# Reading a Nanobody Interface on a Duganella Histidine Kinase

The target is a histidine kinase from Duganella, or possibly one domain of it: MQTSYSSKRVLIVDDNAQAADVASELLDLCGYQTAVAYGGQQGLQAAASFAPDVILLDLGMPGMDGFQLAAALRARPDFRDVALVAFSAWGDNFTRQRTRAAGFDQHLTKPASLDEIVDTIAAACHA

The binder is a nanobody, and this is the starting design: QVQLQESGGGLVQAGGSLRLSCAASGSFLSLKRMGWYRQAPGKQRELVAHSNSDGTTNYADSVKGRFTISRDNAKNTVYLQMNSLKPEDTAVYYCNALALISPGYAEKYWGQGTQVTVSS

A model of the two together, with the target as the first chain:
């Protein structure tokens, strides 16, 4: 039986279904409970129903993008404790400043190894 | 809400065969992936095999050539045919599914597990 540090609930929000499903499986093997939303609007709805500890959130989604979703989540007090991890192909300083300003707790650059993802989730949940 | 019901575990001699089944029931739109994981005492849970809704499959290297995963989508059931069993295959085998619950939203579900014991 896994301990509490392995029982964190991770919501993955990414319109690339294949990548999202793979990330979900890998995190599941590490002991996380996972769910997947394939768009920003679905991610917003899933945050309420799944009640994640951490959201791993792609920035470049059609419709509601990752910045818009983060803003919507941060506008709600019931999600104040949810850690937000940006997961983006762009890792430059400008993008990292944008994600920090938008209220993301961590920024993870694609592609990322499983170890990098797990370490980043742990850092985001550190409080 | 999805429930996974495993069956087919048990005790078998080395070199023998066993077939595991897992049926999904409850409220869902589709099953994007079904698969089998296993956990031996003192070891981490590991993927054994999974089957996607499009028919693609993946296997752990340790079971390739010996185990075959298959799905019956009409019955929402996944099977694991385990041939040429070795004592090292002894573990609790868990069914797992990635279920589409609503448009654009999927959750992962686990069965309770079924014991497979391979004796020499």

Every structure and every ranking discussed here is a computer prediction; nothing was measured in a laboratory. Residues are counted sequentially along each chain, not by an antibody numbering scheme.

Where does the nanobody sit? On the target, one helix offers a row of acidic residues, Asp21, Glu25 and Asp28. Beside it runs a strand, Thr34 to Ala37, leading into Tyr38, and a second helix adds Ala46, Ser49 and Phe50.

The starting nanobody meets the acids with Lys32 and Arg33 from CDR1 and Lys108 from CDR3. Its CDR3 also pairs backbone to backbone with the target's strand region, through Gly104 and Ala106, while Tyr105 packs among target residues Ala35, Val36, Ala37 and Ala46. This design is the first reference.

## 1. Y105F and E107N

What happens when two neighbors in CDR3 change together? Tyr105 lies against the target's strand and Ala46, while Glu107 makes only slight contact with Thr34, Ala35 and Phe50. The mutations are Y105F, which removes a hydroxyl, and E107N, which removes a negative charge.

The pair ranks worse, so the starting design remains the reference. Phe105 keeps most of the old packing but loses Ala37, and Asn107 rests on Ala35 and Phe50. Nearby, the binder's Tyr37 and Lys108 each lose a packing contact, which may contribute. The round cannot say which mutation matters more.

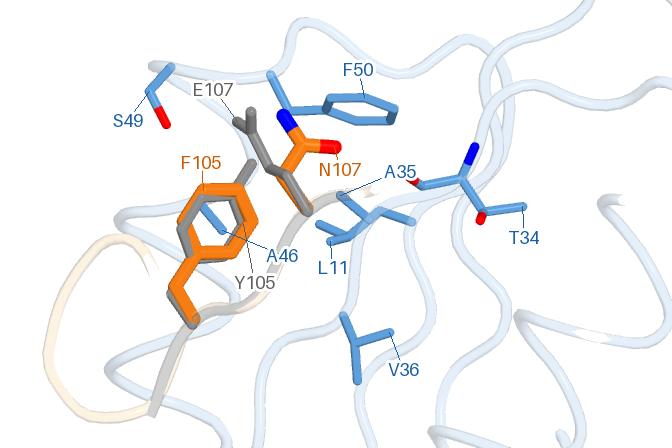
Y105F and E107N, with the old side chains in gray, the new ones in orange and target residues Leu11, Thr34, Ala35, Val36, Ala46, Ser49 and Phe50 in blue. Dashes in these pictures mark polar contacts in a single prediction; a bond that most other predictions lack is treated as absent in the text.

## 2. A106G

How much does one methyl group matter beside a strand? Ala106, in CDR3, pairs through its backbone with the target's Val36 and touches Tyr38 with its small side chain. A106G removes that side chain.

The calculation favors the change, and the glycine version becomes the reference. Gly106 keeps the backbone pairing with Val36 but gives up the contact with Tyr38, to which the binder's Lys32 now hydrogen-bonds. Perhaps the smaller residue simply fits more easily here.

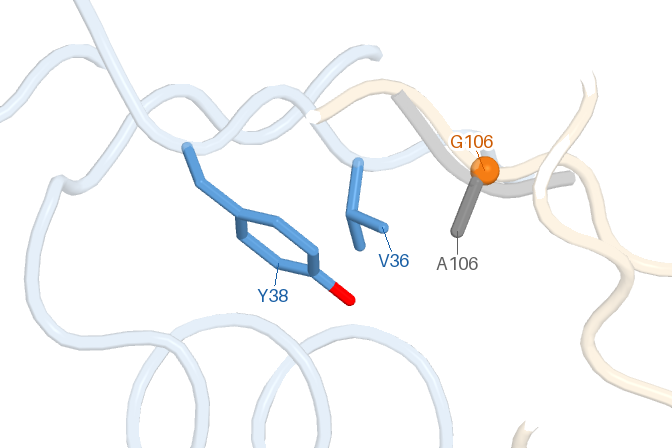
A106G, with target residues Val36 and Tyr38.

## 3. R33I and N52E

Should a positive charge facing an acid be given up for a greasy side chain? Arg33, in CDR1, forms a salt bridge with the target's Glu25. R33I replaces it, while N52E adds a negative charge in CDR2 at a position with no steady target contact.

This double mutant is expected to be a stronger binder, and both mutations carry forward. Ile33 packs against Asp21, Glu52 still touches nothing steadily, and the binder's Tyr37 and Arg45 gain packing on Glu25 and Leu29. The contacts do not clearly explain why losing a salt bridge should pay, nor do they divide the credit.

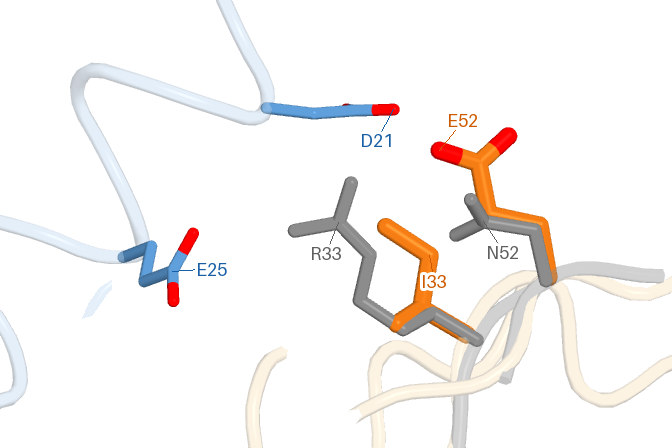
R33I and N52E, with target residues Asp21 and Glu25.

## 4. L98Y and G106F

Can CDR3 take two large aromatic rings? Leu98 packs on the target's Asp21 and Val36, and Gly106 holds its backbone pairing with Val36. The mutations are L98Y and G106F.

Together they bring a large predicted loss, and the reference stands. The model no longer settles on a trustworthy placement, so there are no new contacts to read. Added bulk at two close-fitting positions is a plausible cause, but the two cannot be separated.

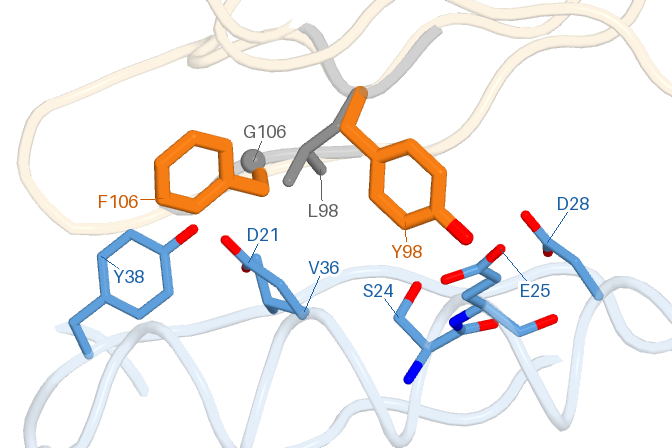
L98Y and G106F, laid onto the earlier design's pose, with target residues Asp21, Ser24, Glu25, Asp28, Val36 and Tyr38.

## 5. L98Q

What if Leu98 becomes polar instead? The leucine packs on Asp21 and Val36 of the target; L98Q, made alone, offers an amide of similar length.

The calculation disfavors it heavily, and the reference does not move. Gln98 does find partners, hydrogen-bonding to Asp21 and Tyr38, but its packing on both Asp21 and Val36 is gone. The likely lesson is that new hydrogen bonds do not make up for a lost nonpolar contact here.

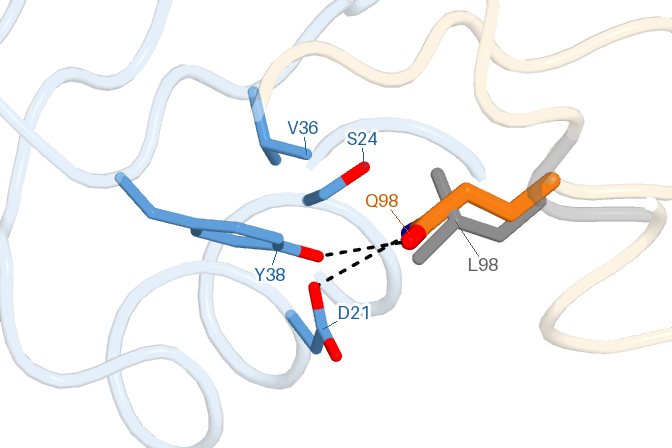
L98Q, with target residues Asp21, Ser24, Val36 and Tyr38.

## 6. K32L and L98I

Suppose one mutation removes a charge and another only reshapes a hydrophobic side chain. Lys32, in CDR1, forms a salt bridge with the target's Asp21 and a hydrogen bond to Tyr38; Leu98 packs on Asp21 and Val36. What do K32L and L98I do together?

They rank far worse, leaving the reference unchanged. The predicted placement is too uncertain to interpret. Leucine cannot pair with an acid as lysine does, which may weigh heavily, though L98I shares the round and could contribute.

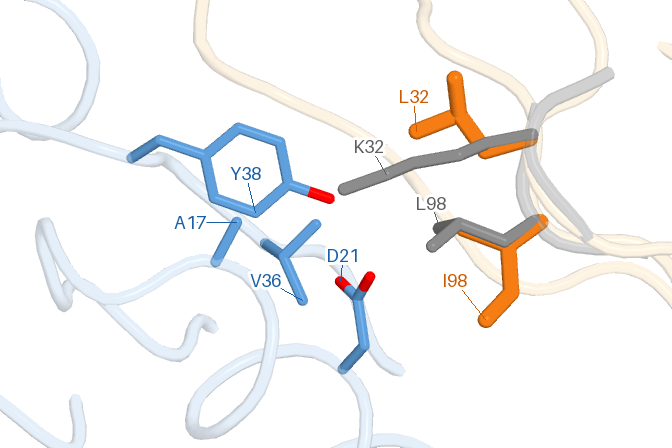
K32L and L98I, laid onto the earlier design's pose, with target residues Ala17, Asp21, Val36 and Tyr38.

## 7. I33V and L100S

Does trimming the edge of the interface change much? Ile33 packs on the target's Asp21, and Leu100, in CDR3, lightly grazes Tyr38. I33V shortens the first; L100S makes the second small and polar.

The pair is computed to be unfavorable, so the reference is kept. Neither new residue holds a steady target contact. Tyr37 loses its hydrogen bond to and packing on Glu25, and Leu98 loses Asp21, although Tyr105 gains Val36 and Ala37. Less nonpolar surface is a reasonable explanation, with the blame unassigned.

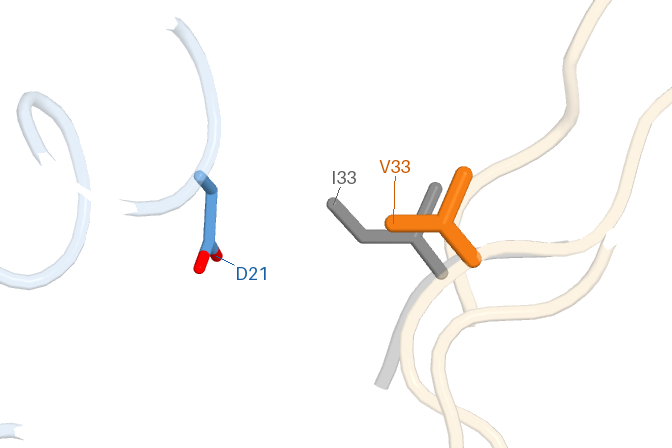
I33V, with target residue Asp21.

## 8. N96A

What is a single side-chain hydrogen bond worth? Asn96, in CDR3, makes one to the target's Asp28. N96A cuts the side chain back to a methyl group.

A large predicted loss follows, and the asparagine stays in the reference. Ala96 has no steady target contact, and the binder's Lys108 also stops packing on Thr34. Since alanine's side chain cannot hydrogen-bond, the lost link to Asp28 is the natural suspect.

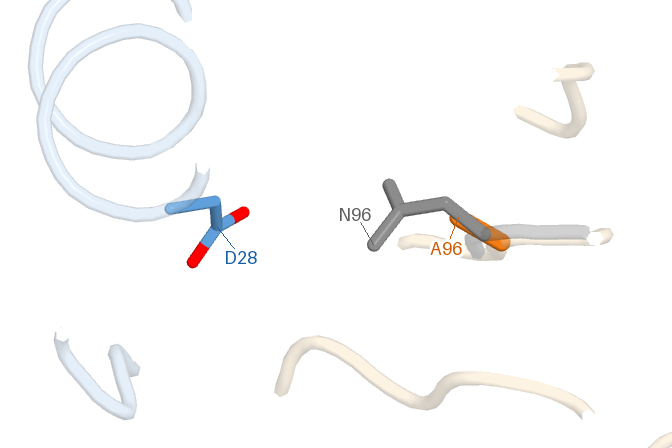
N96A, with target residue Asp28.

## 9. I101M and K108R

Lysine and arginine are both positive, so are they interchangeable? Lys108, in CDR3, forms a salt bridge with the target's Asp28, packs on Asp28 and Thr34, and pairs with Thr34 through its backbone. K108R is made alongside I101M, at a CDR3 position without steady target contact.

The combination ranks better and becomes the new reference. Arg108 keeps the backbone pairing, while its side chain hydrogen-bonds to Ser24 and to the backbone of Asp21 and packs on Ser24, Glu25 and Asp28. Met101 still touches nothing steadily. Arginine's larger, hydrogen-bond-rich group probably helps, though I101M is not ruled out as a contributor.

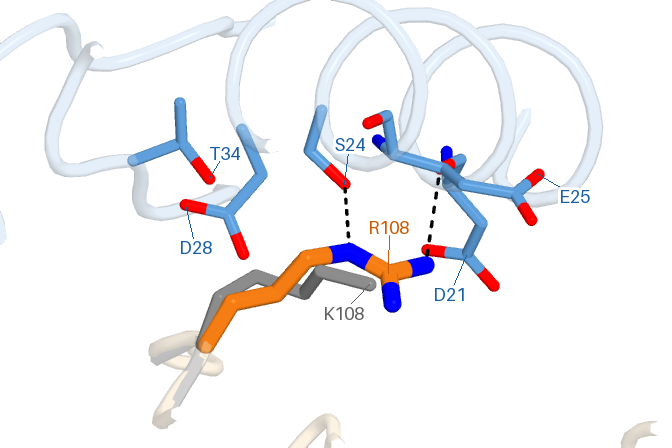
K108R, with target residues Asp21, Ser24, Glu25, Asp28 and Thr34.

## 10. S102A and E107R

Can a charge be reversed near the target's Phe50? Glu107 packs on that ring, while Ser102, also in CDR3, has no steady target contact. E107R flips the charge and S102A removes a hydroxyl.

The calculation sees practically no difference, so the reference is retained. Arg107 packs on Ala35 and Phe50 but comes near the target's Arg9, another positive charge. The added packing and the repulsion may offset each other; Ala102 remains out of contact.

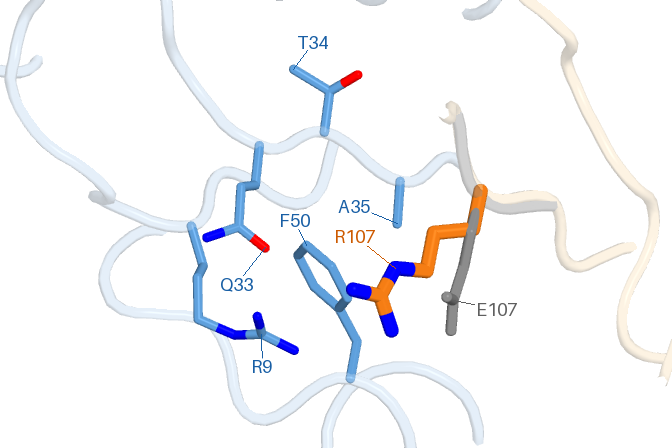
E107R, with target residues Arg9, Gln33, Thr34, Ala35 and Phe50.

## 11. K32Y and G106R

What if Lys32 becomes aromatic while Gly106 gains a long, charged side chain? The lysine bridges to the target's Asp21 and hydrogen-bonds to Tyr38; the glycine pairs by backbone with Val36. The mutations are K32Y and G106R.

This version is expected to be a much weaker binder, and the reference holds. No dependable placement emerges. Losing the positive charge at 32 and adding bulk at 106 are both credible causes, and the round does not separate them.

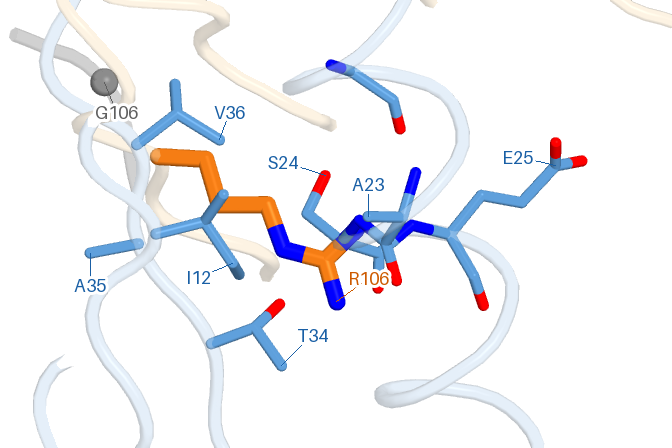
G106R, laid onto the earlier design's pose, with target residues Ile12, Asp21, Ala23, Ser24, Glu25, Thr34, Ala35 and Val36.

## 12. L29I and N58K

Do positions away from the interface matter? Leu29 in CDR1 and Asn58 in CDR2 have no steady target contact. L29I reshapes one, and N58K gives the other a positive charge.

The ranking is essentially level, and the reference is unchanged. Ile29 and Lys58 also stay out of contact, and the only gain is Glu107 packing on Ala35. Residues that do not touch the target would be expected to have little direct effect.

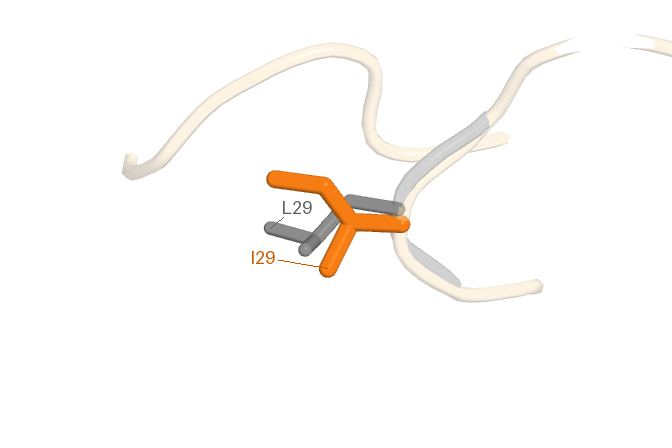
L29I, with no target residue close enough to be drawn.

## 13. L100A and Y105V

How much of Tyr105 is needed? Its ring packs on the target's Ala46, Ser49 and Phe50, while Leu100 only skims Tyr38. Y105V swaps the ring for a small hydrophobic group, and L100A trims the leucine.

The prediction is a near tie, so the reference carries on. Val105 packs on Gln42 and Ala46, Ala100 loses its faint contact, and Leu98 drops Val36. Valine remains nonpolar, which may preserve enough of the contact, though an offsetting effect from L100A is possible.

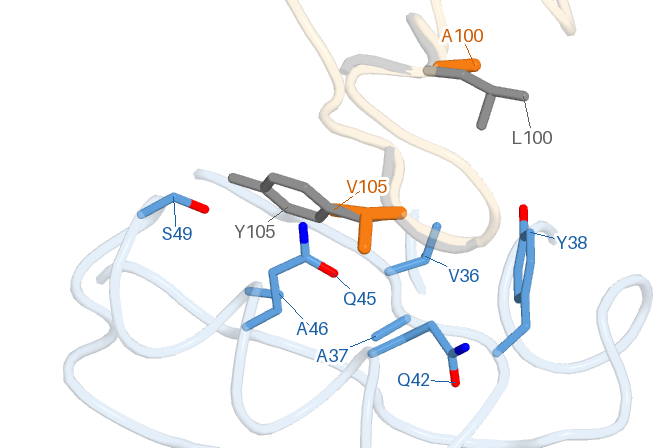
Y105V and L100A, with target residues Val36, Ala37, Tyr38, Gln42, Gln45, Ala46 and Ser49.

## 14. G106A

With the rest of the interface altered, what does alanine do at position 106? Gly106 makes its backbone pairing with the target's Val36, and G106A puts the methyl group back.

It ranks worse, and glycine is kept in the reference. Ala106 preserves the backbone pairing, yet Ile33 loses Asp21, Leu98 loses Val36 and Tyr105 trades Ser49 for Ala35, Val36 and Ala37. Even a small side chain seems to disturb the fit around it.

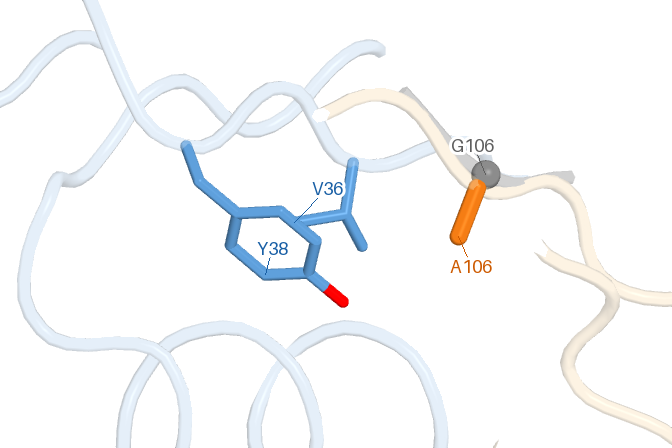
G106A, with target residues Val36 and Tyr38.

## 15. G104Q and R108Q

Can glutamine serve at both ends of this CDR3 stretch? Gly104 pairs by backbone with the target's Tyr38. Arg108 hydrogen-bonds to Ser24 and the backbone of Asp21, packs along the acidic helix, and pairs by backbone with Thr34. The mutations are G104Q and R108Q.

A steep predicted loss results, and the reference remains in place. Gln104 keeps its pairing and adds packing on Tyr38 and Gln42. Gln108 keeps Ser24, Asp28 and the Thr34 pairing but loses the rest, and Asn96 lets go of Asp28. Losing a positive charge beside acids is a likely factor, though not an isolated one.

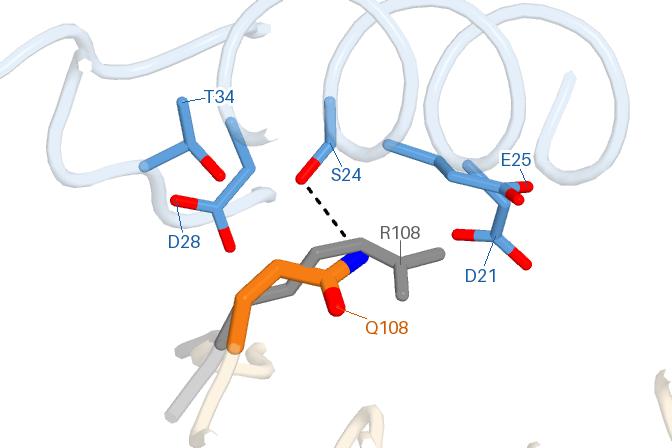
R108Q, with target residues Asp21, Ser24, Glu25, Asp28 and Thr34.

## 16. L98I

Leucine and isoleucine have the same atoms, so does branching matter? Leu98 packs on the target's Asp21 and Val36, and L98I is now the only mutation.

The swap is computed to be unfavorable, and leucine stays in the reference. Ile98 still packs on Asp21 but loses Val36. Lys32 gains packing on Tyr38, while Asn96 loses its hydrogen bond to Asp28. The different side-chain shape probably suits this spot less well.

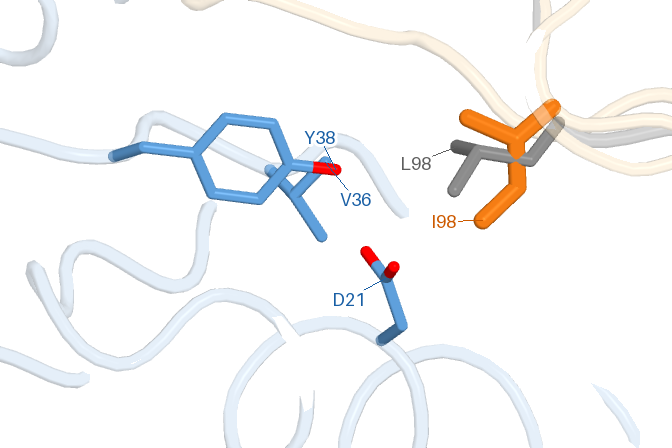
L98I, with target residues Asp21, Val36 and Tyr38.

## 17. R108N

And if Arg108 alone becomes short and neutral? The arginine hydrogen-bonds to Ser24 and the backbone of Asp21, packs on Ser24, Glu25 and Asp28, and pairs by backbone with Thr34. R108N removes both its length and its charge.

The calculation disfavors this strongly, and the reference survives intact. Asn108 hydrogen-bonds to Ser24 and Thr34, packs on Asp28 and keeps the backbone pairing, but it no longer reaches Asp21 or Glu25. Asn96 also loses Asp28. A short, neutral side chain appears to be a poor match for this acidic surface.

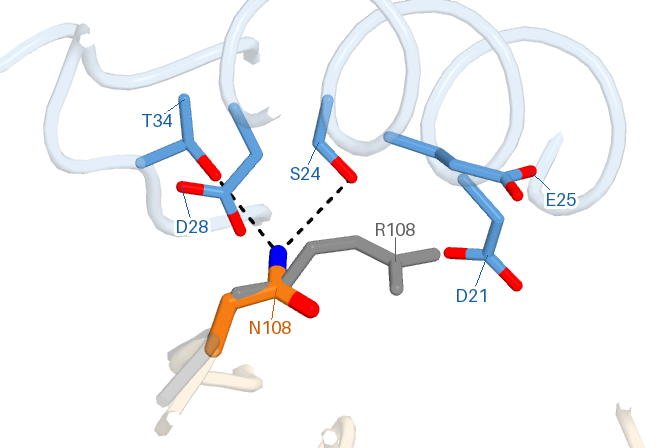
R108N, with target residues Asp21, Ser24, Glu25, Asp28 and Thr34.

## The design that emerges

The best design overall is the reference set in round 9, carrying R33I, N52E, I101M, A106G and K108R. It ranks far better than the start, and its predicted interface is confident: QVQLQESGGGLVQAGGSLRLSCAASGSFLSLKIMGWYRQAPGKQRELVAHSESDGTTNYADSVKGRFTISRDNAKNTVYLQMNSLKPEDTAVYYCNALALMSPGYGERYWGQGTQVTVSS

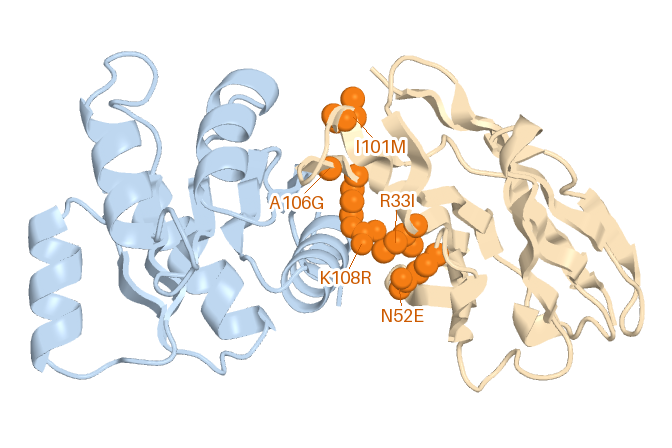
The whole final complex, with the target in pale blue, the binder in pale orange and the side chains that differ from the start as orange spheres.

## What does this target want from a binder?

Against the acidic helix, the predictions favor a positive, hydrogen-bonding side chain at 108. Arginine ranks above lysine, though I101M came with it, and neutral asparagine alone costs a great deal. Asn96 should keep its hydrogen bond to Asp28. Lys32 looks valuable opposite Asp21, but both of its replacements arrived with a second mutation. Charge is not the answer everywhere: at 33, isoleucine did better than arginine and valine did worse, each time with a partner mutation.

Along the strand, position 98 wants leucine. Glutamine and isoleucine each lose ground there on their own. Position 106 wants glycine, since even alanine ranks lower, and larger residues appear only in pairs that fare much worse. Position 105 packs against the second helix and is less settled: valine held level alongside L100A, while phenylalanine came with E107N in a pair that lost ground.

What should be avoided? The predictions advise against bulk at 106, polarity at 98 and a neutral side chain at 108. Positions without steady target contact, such as 29, 58 and 102, seem to offer little leverage either way.